Mutations in a minibinder directed at a Bacteroidota RNA methyltransferase

The target is an RNA methyltransferase from Bacteroidota, or possibly one domain of it: MKKLILDELNRKTTEEFKQAAKKPVIIILDNIRSLHNIGAVFRTADAFLIQKIYLCGITACPPHKEIRKTALGATETVEWEYREDVMQLLKELKEQSVCTIALEQTEGSVMLQDFTLKPDTVYALIFGNEVKGVQQSVVDNCDAVIEIPQEGTKHSLNVSVSAGIAMWDFYRKIAQL

The starting minibinder is: REEFRQRLLEIVEQGPLSDEQELEAVRLMREAAAEAAAENGGNEEVYEEYSEEYSEIMQEYWREQEEAQQ

The predicted pose of the binder on its target:
């Protein structure tokens, strides 16, 4: 098997990205502290045609040089919006029939690999603070809670890694609908 | 901008911040940044300067809080 060179990758231009149909997946970053994590989520969202990123609470927003370092221009392609109050955002999304899902380790969570997507449904995936996780009030008000199974020595995955795993899994599942 | 920096440092020095106080710090930054940008023709680089100073102070604050919990 031969490695592809850059010319063979056929990546979208910014304009082509903006015109492309997006996957029905929304990312919500609630109270993210790390600028590196924010930029990494943007880059990953670009790769998988994510519809929109909401930046909530204390989460930093573009323009920001430290976000640019890891986003690599994705803040200029992926649609995003700041919302101070994630609870109000969740209420609005649910009124639009968006399925809201917290990524958190909880009792009664569904393992990511076991979560089945419905056709014609938009999903919003909520990720939380690097130290505190997703707020309990957010967990209590989501339509579902998904957990990424882990068997290692650490309490949790890095939030941008969790987002990447979840975005890929949804991207793959949507392709099969 | 120096006035904004001093106000934020004063907030942070009051000790461990509640979640509401951290949001108030974000509001302070966003309001100051928006006002300064508006006074300079909506210049996003002016806005970004405030956001970057906010981040420097808050990242140091969060690092200090994590060390205090060791």
């Amino acid at each position: 098997m031969k490695k592809l060179i850059l010319d063979e990758l056929n990546r979208k231009t910014t304009e082509e990205f903006k015109q492309a149909a997006k996957k029905p997946v929304i990312i919500i970053l609630d109270n993210i502290r790390s600028l590196h994590n924010i930029g990494a989520v943007f880059r990953t969202a670009d790769a998988f045609l994510i519809q929109k990123i909401y930046l909530c609470g204390i989460t930093a927003c573009p323009p920001h040089k430290e976000i640019r370092k890891t986003a690599l221009g994705a803040t200029e392609t992926v649609e995003w919006e700041y919302r101070e109050d994630v609870m109000q955002l969740l209420k609005e999304l649910k009124e639009q029939s968006v399925c809201t899902i917290a990524l958190e380790q909880t009792e009664g969570s569904v393992m990511l690999q076991d979560f089945t997507l419905k056709p014609d449904t938009v999903y919003a995936l909520i990720f939380g603070n690097e130290v505190k996780g997703v707020q309990q009030s957010v967990v209590d008000n989501c339509d579902a809670v998904i957990e990424i199974p882990q068997e290692g020595t650490k309490h949790s995955l890095n939030v941008s890694v969790s987002a990447g795993i979840a975005m890929w899994d949804f991207y793959r599942k949507i392709a099969q609908l | 901008r120096e006035e904004f920096r001093q106000r934020l440092l004063e907030i942070v020095e009051q000790g461990p911040l509640s979640d509401e106080q951290e949001l108030e710090a974000v509001r302070l930054m966003r309001e100051a940044a928006a006002e300064a940008a508006a006074e300079n023709g909506g210049n996003e680089e002016v806005y970004e300067e405030y956001s970057e100073e906010y981040s420097e102070i808050m990242q140091e604050y969060w690092r200090e809080q994590e060390e205090a919990q060791q």

All structures and effects on binding are computed estimates that have not been tested experimentally.

In round 1, introducing E22W and R27Y into binder helix 2 is predicted to lower binding sharply. Originally, Glu22 grazes the target's Arg33 and Ile58, and Arg27 forms a salt bridge with target Glu84. The variant cannot be placed reliably, so lost charge pairing and added bulk are only possible causes. The starting design remains the current lead.

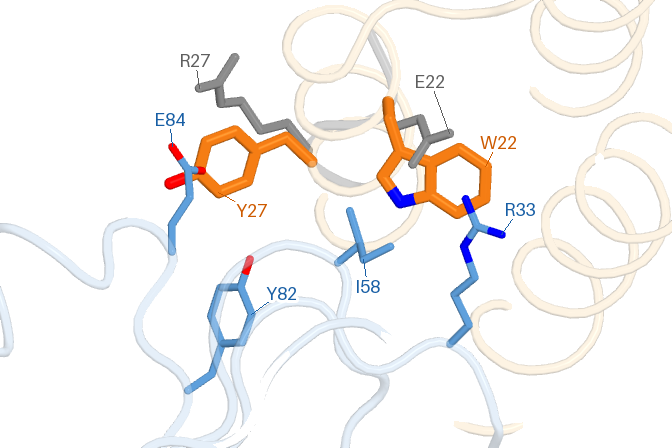
E22W and R27Y, overlaid on the earlier pose near target Arg33, Ile58 and Glu84, with old side chains gray, new ones orange and target residues blue. Only one of the repeated predictions is pictured each time, with dashes for its possible hydrogen bonds; the discussion ignores those that don't recur across predictions.

In round 2, V26I, E44Y and S51Q are expected to leave the binder less able to bind. Ile26 still meets target Ile58, and Gln51 gains hydrogen bonds to the target backbone at Cys61 and Pro63. However, Tyr44 finds no lasting partner, and binder Glu52 loses its contact with target His64 and its hydrogen bond to the Lys65 backbone, which may outweigh the gains.

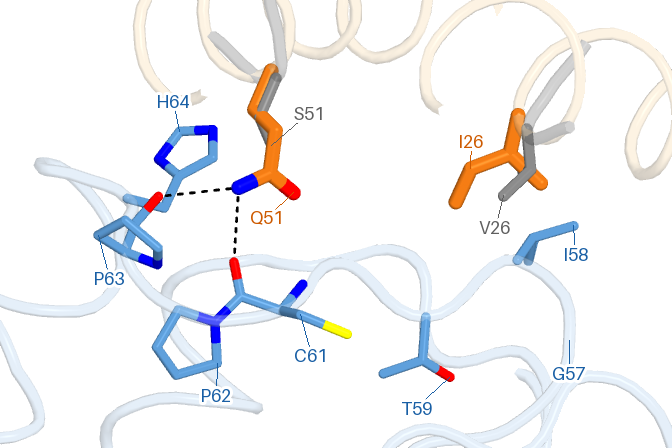
S51Q and V26I near target Ile58, Cys61, Pro63 and His64.

In round 3, modeling suggests that L23V and E52D together are unfavorable to binding. Val23 touches target Glu84 as well as Gly57, while binder Arg27 stops resting against Glu84. The shorter Asp52 hydrogen-bonds to the target's His64 and Lys65 backbone, so the contacts offer no clear explanation.

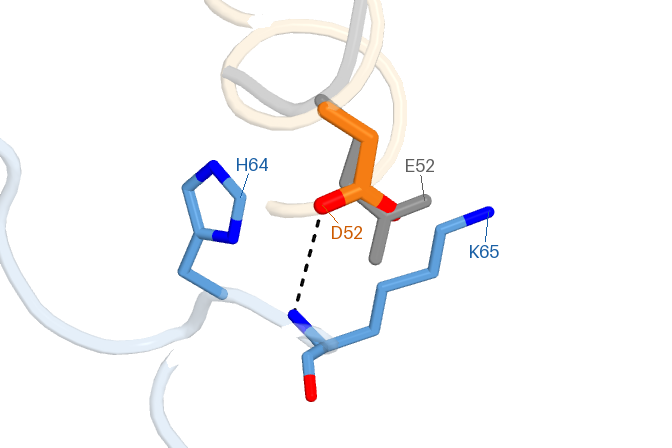
E52D beside target His64 and Lys65.

Next to the current lead, the L23Y/S55L variant of round 4 is predicted to bind far worse. Tyr23 reaches beyond target Gly57 to hydrogen-bond with Glu84, which loses its salt bridge to binder Arg27. Leu55 lacks the hydroxyl through which serine bonds to target His64. Either lost polar interaction could be responsible.

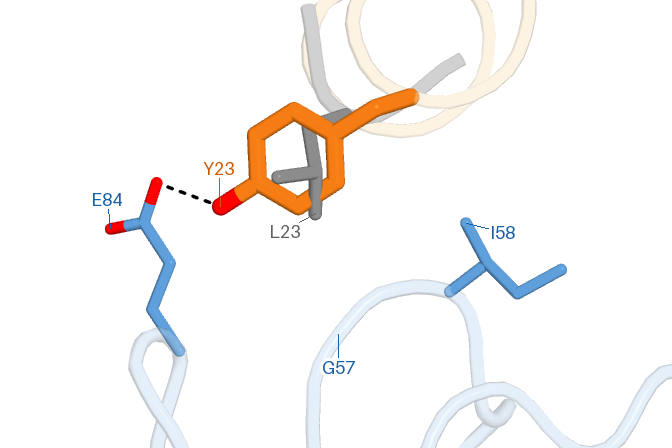
L23Y with target Gly57, Ile58 and Glu84.

For E22D, V26L and E52R in round 5, the computed verdict is much weaker binding. Asp22 stays peripheral and Leu26 still contacts target Ile58. Arg52 lies against target Lys65 without glutamate's backbone hydrogen bond or His64 contact, and bringing two positive side chains together is plausibly costly.

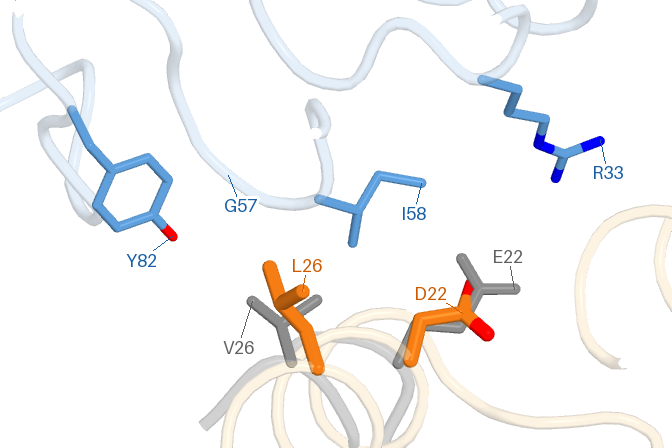
V26L and E22D near target Arg33, Ile58 and Tyr82.

In round 6, the predicted effect of L23V and R27K is a large reduction in binding. Val23 trades target Gly57 for Glu84, Lys27 preserves the salt bridge to Glu84, and binder Glu52 loses its hydrogen bond to the target backbone. These modest shifts do not readily explain so large a drop.

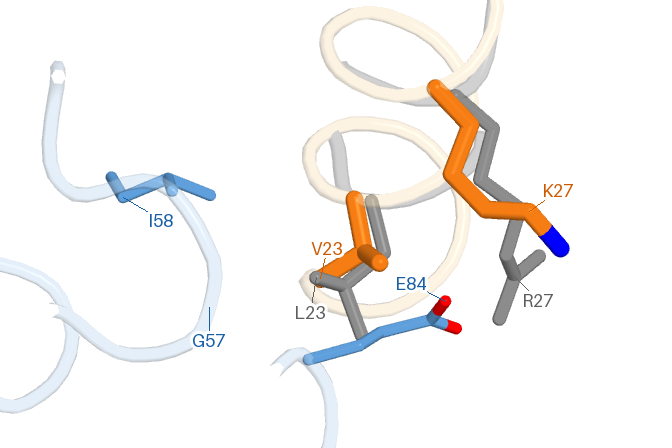
L23V and R27K with target Gly57, Ile58 and Glu84.

In round 7, introducing E48L, S55K and W62Y into helix 3 is expected to lower binding greatly. Leu48 retains nonpolar contact but cannot reproduce glutamate's salt bridge to target Arg68 or hydrogen bond to the Lys65 backbone. Lys55 leaves target His64 for Leu35, and the smaller ring of Tyr62 keeps target Arg33 but loses Ile58. All three may contribute.

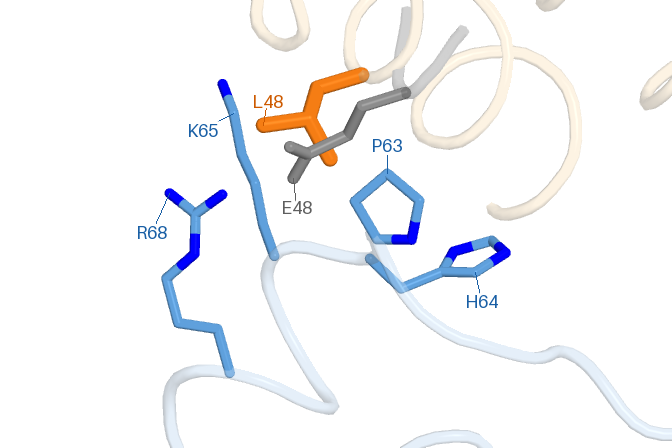
E48L with target Pro63, His64, Lys65 and Arg68.

In round 8, R1M and E53L are predicted to leave the binder better able to bind. Both replace charged residues with nonpolar ones, at the N terminus and in helix 3. Neither position steadily touches the target before or after, so contacts do not explain the gain. This variant becomes the current lead.

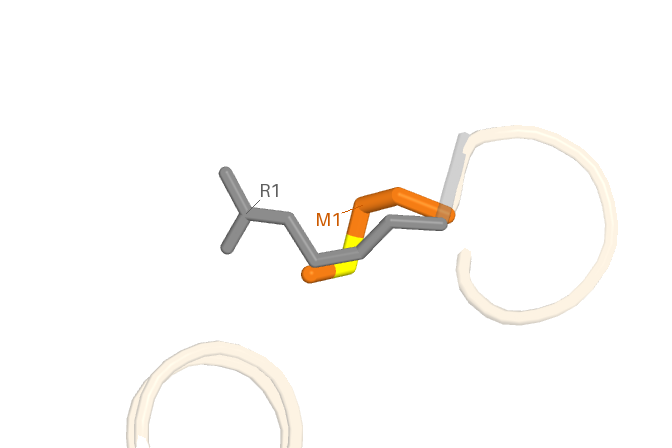
R1M, with no target residue near enough to be drawn.

In round 9, modeling suggests that R27E and E48D are strongly unfavorable to binding. No reliable bound arrangement emerges. Glu27 would presumably repel target Glu84, which Arg27 attracts, and Asp48 would have less reach toward the target's Lys65 and Arg68.

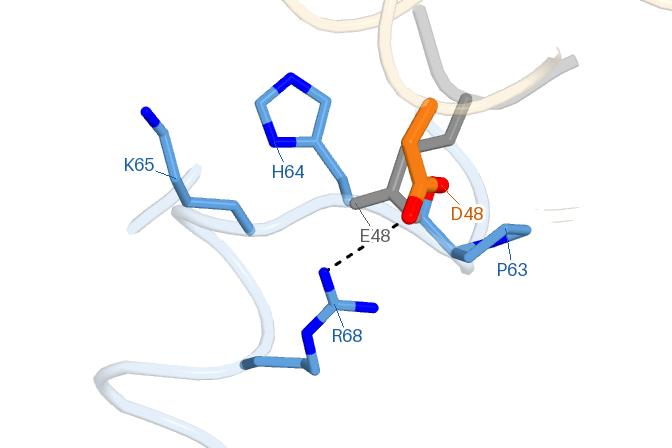
E48D near target Pro63, His64, Lys65 and Arg68.

Next to the current lead, the R30W/Q59K variant of round 10 is expected to bind worse. Trp30 lies against target Tyr82, as arginine does, but Lys59 gives up glutamine's hydrogen bond to the backbone of target Arg33. That loss is a plausible cause, although the mutations are not tested separately.

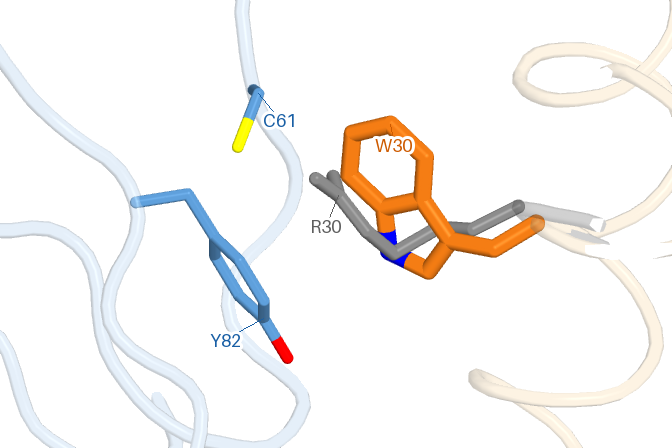
R30W with target Cys61 and Tyr82.

For A32S, E52V and D66 in place of glutamate (E66D) in round 11, the computed verdict is better binding. Ser32, like alanine, makes no lasting contact. Val52 loses a backbone hydrogen bond but stays against the target's His64 and Lys65, suggesting that a compact nonpolar group suffices. Asp66 forms a salt bridge with target Arg33, which Glu66 makes in the starting model but not steadily in the round 8 design. All three mutations pass into the current lead, with their separate contributions unknown.

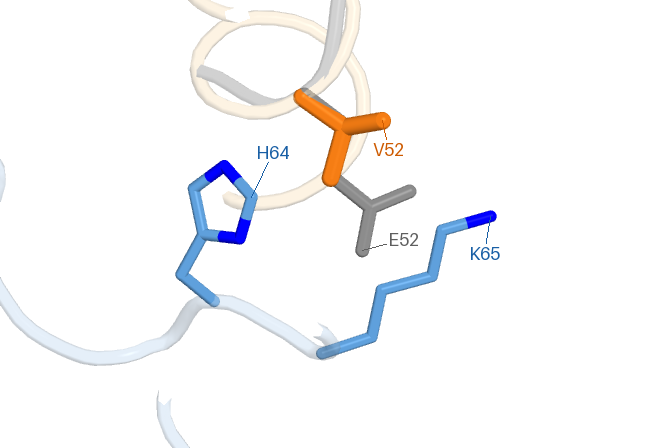
E52V beside target His64 and Lys65.

In round 12, the predicted effect of V26A, E56D and Q69A on binding is roughly neutral. Ala26 still reaches target Ile58, so valine's extra bulk may be dispensable, and binder positions 56 and 69 remain without steady partners. Binder Arg30 also gains a salt bridge to target Glu84. The current lead is retained.

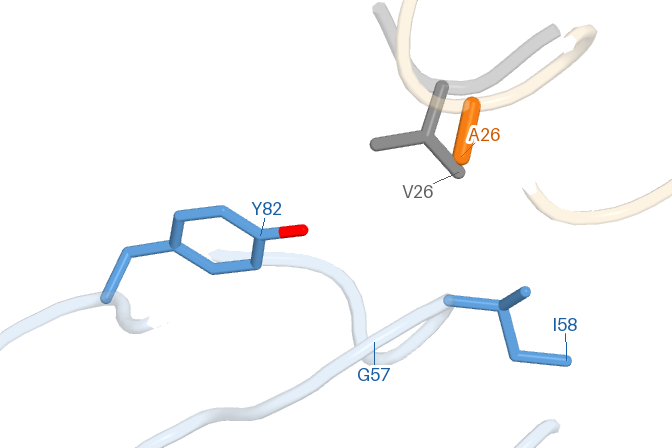
V26A with target Gly57, Ile58 and Tyr82.

In round 13, introducing L23I and R27Y is predicted to lower binding. Ile23 keeps target Gly57 and adds Glu84, while Tyr27 replaces the salt bridge to Glu84 with a hydrogen bond. A neutral hydroxyl may be a poorer partner than arginine for this carboxylate.

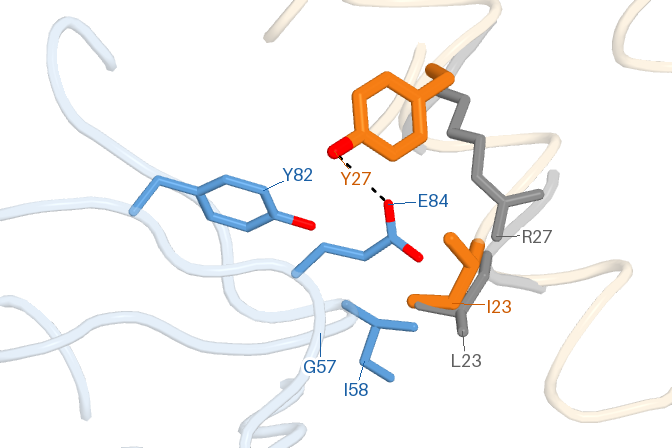
L23I and R27Y near target Gly57 and Glu84.

In round 14, S55D and D66E are expected to leave the binder less able to bind. Asp55 touches the target's Leu35 and His64 but lacks serine's hydrogen bond. Glu66 only brushes target Arg33 and Val131, suggesting that the salt bridge depends on side-chain length as well as charge.

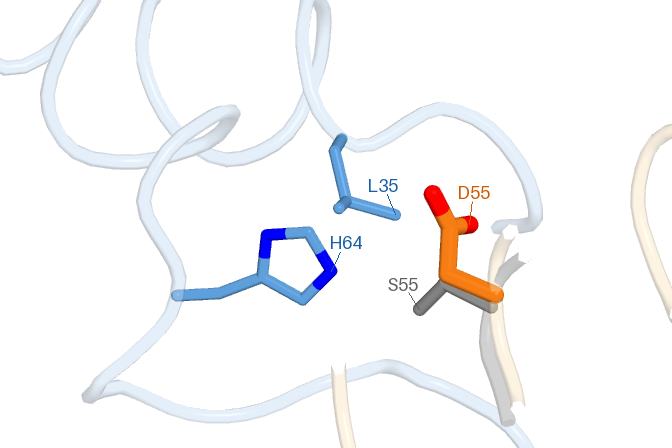
S55D with target Leu35 and His64.

In round 15, modeling suggests that R30A and E48D are highly unfavorable to binding. Ala30 no longer reaches target Tyr82. Asp48 keeps its polar bonds to the target's Lys65 and Arg68 but loses Pro63. Shortening these side chains may remove close packing that polar bonds alone cannot replace.

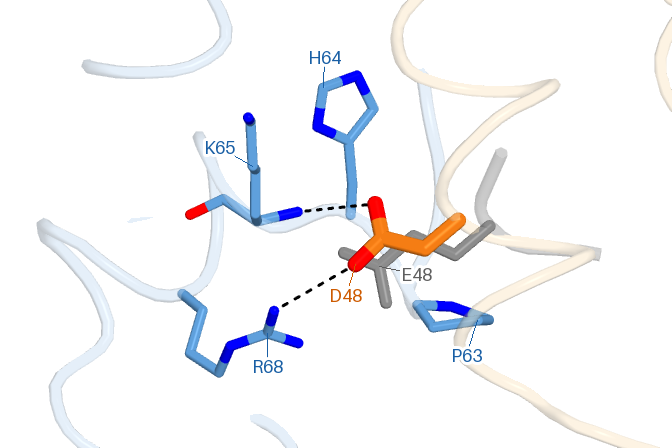
E48D with target Pro63, His64, Lys65 and Arg68.

Next to the current lead, the R30A/E48S/S55R variant of round 16 is predicted to bind far worse. Ala30 again loses target Tyr82. Ser48 holds only target Lys65, giving up Pro63, His64 and Arg68, and Arg55 moves from target His64 to Leu35. Binder Glu44 takes over the salt bridge to Arg68, apparently without making up the losses.

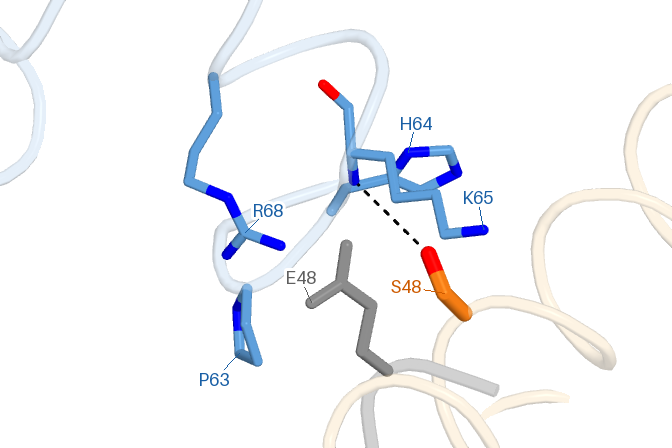
E48S with target Pro63, His64, Lys65 and Arg68.

In round 17, the expected effect of E22R, R30K and D66G is a reduction in binding. Lys30 maintains contact with target Tyr82. Arg22, however, brings positive charge close to target Lys132, which loses its salt bridge to binder Asp19. Gly66 cannot pair with target Arg33, and binder Gln59 also loses its bond to that residue. Poorer charge matching is a likely cause.

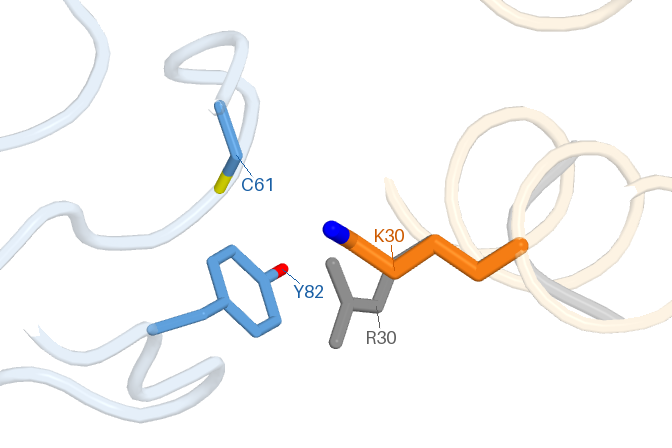
R30K with target Cys61 and Tyr82.

The best design overall is that of round 11, carrying R1M, A32S, E52V, E53L and E66D: MEEFRQRLLEIVEQGPLSDEQELEAVRLMRESAAEAAAENGGNEEVYEEYSVLYSEIMQEYWREQDEAQQ

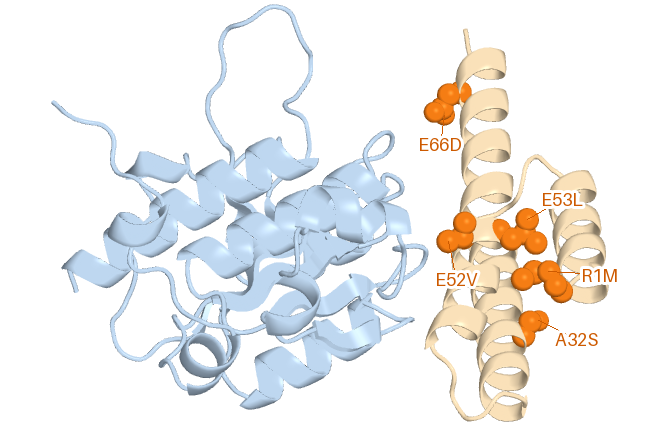
The final complex, with the target pale blue, the binder pale orange and side chains that differ from the start as orange spheres.

The predictions favor a binder that matches the target's charges: Asp19 for target Lys132, Arg27 for Glu84, Glu48 for Arg68 and Asp66 for Arg33. On binder helix 2, they also favor Leu23 against target Gly57, valine or alanine at position 26 against Ile58, and the long Arg30 against Tyr82. On helix 3, Tyr47, Glu48, a compact Val52 and a small, hydrogen-bonding Ser55 cover the target's Pro63 to Lys65 stretch. Binder Gln59 bonds to the backbone of target Arg33, and the broad ring of Trp62 spans target Arg33 and Ile58.

The predictions disfavor replacing binder Leu23, Arg27, Arg30 or Glu48, even with similar residues, as well as enlarging Ser55 or placing positive charge at binder positions 22 and 52. Because every round combines mutations, each of these single-position preferences is an inference.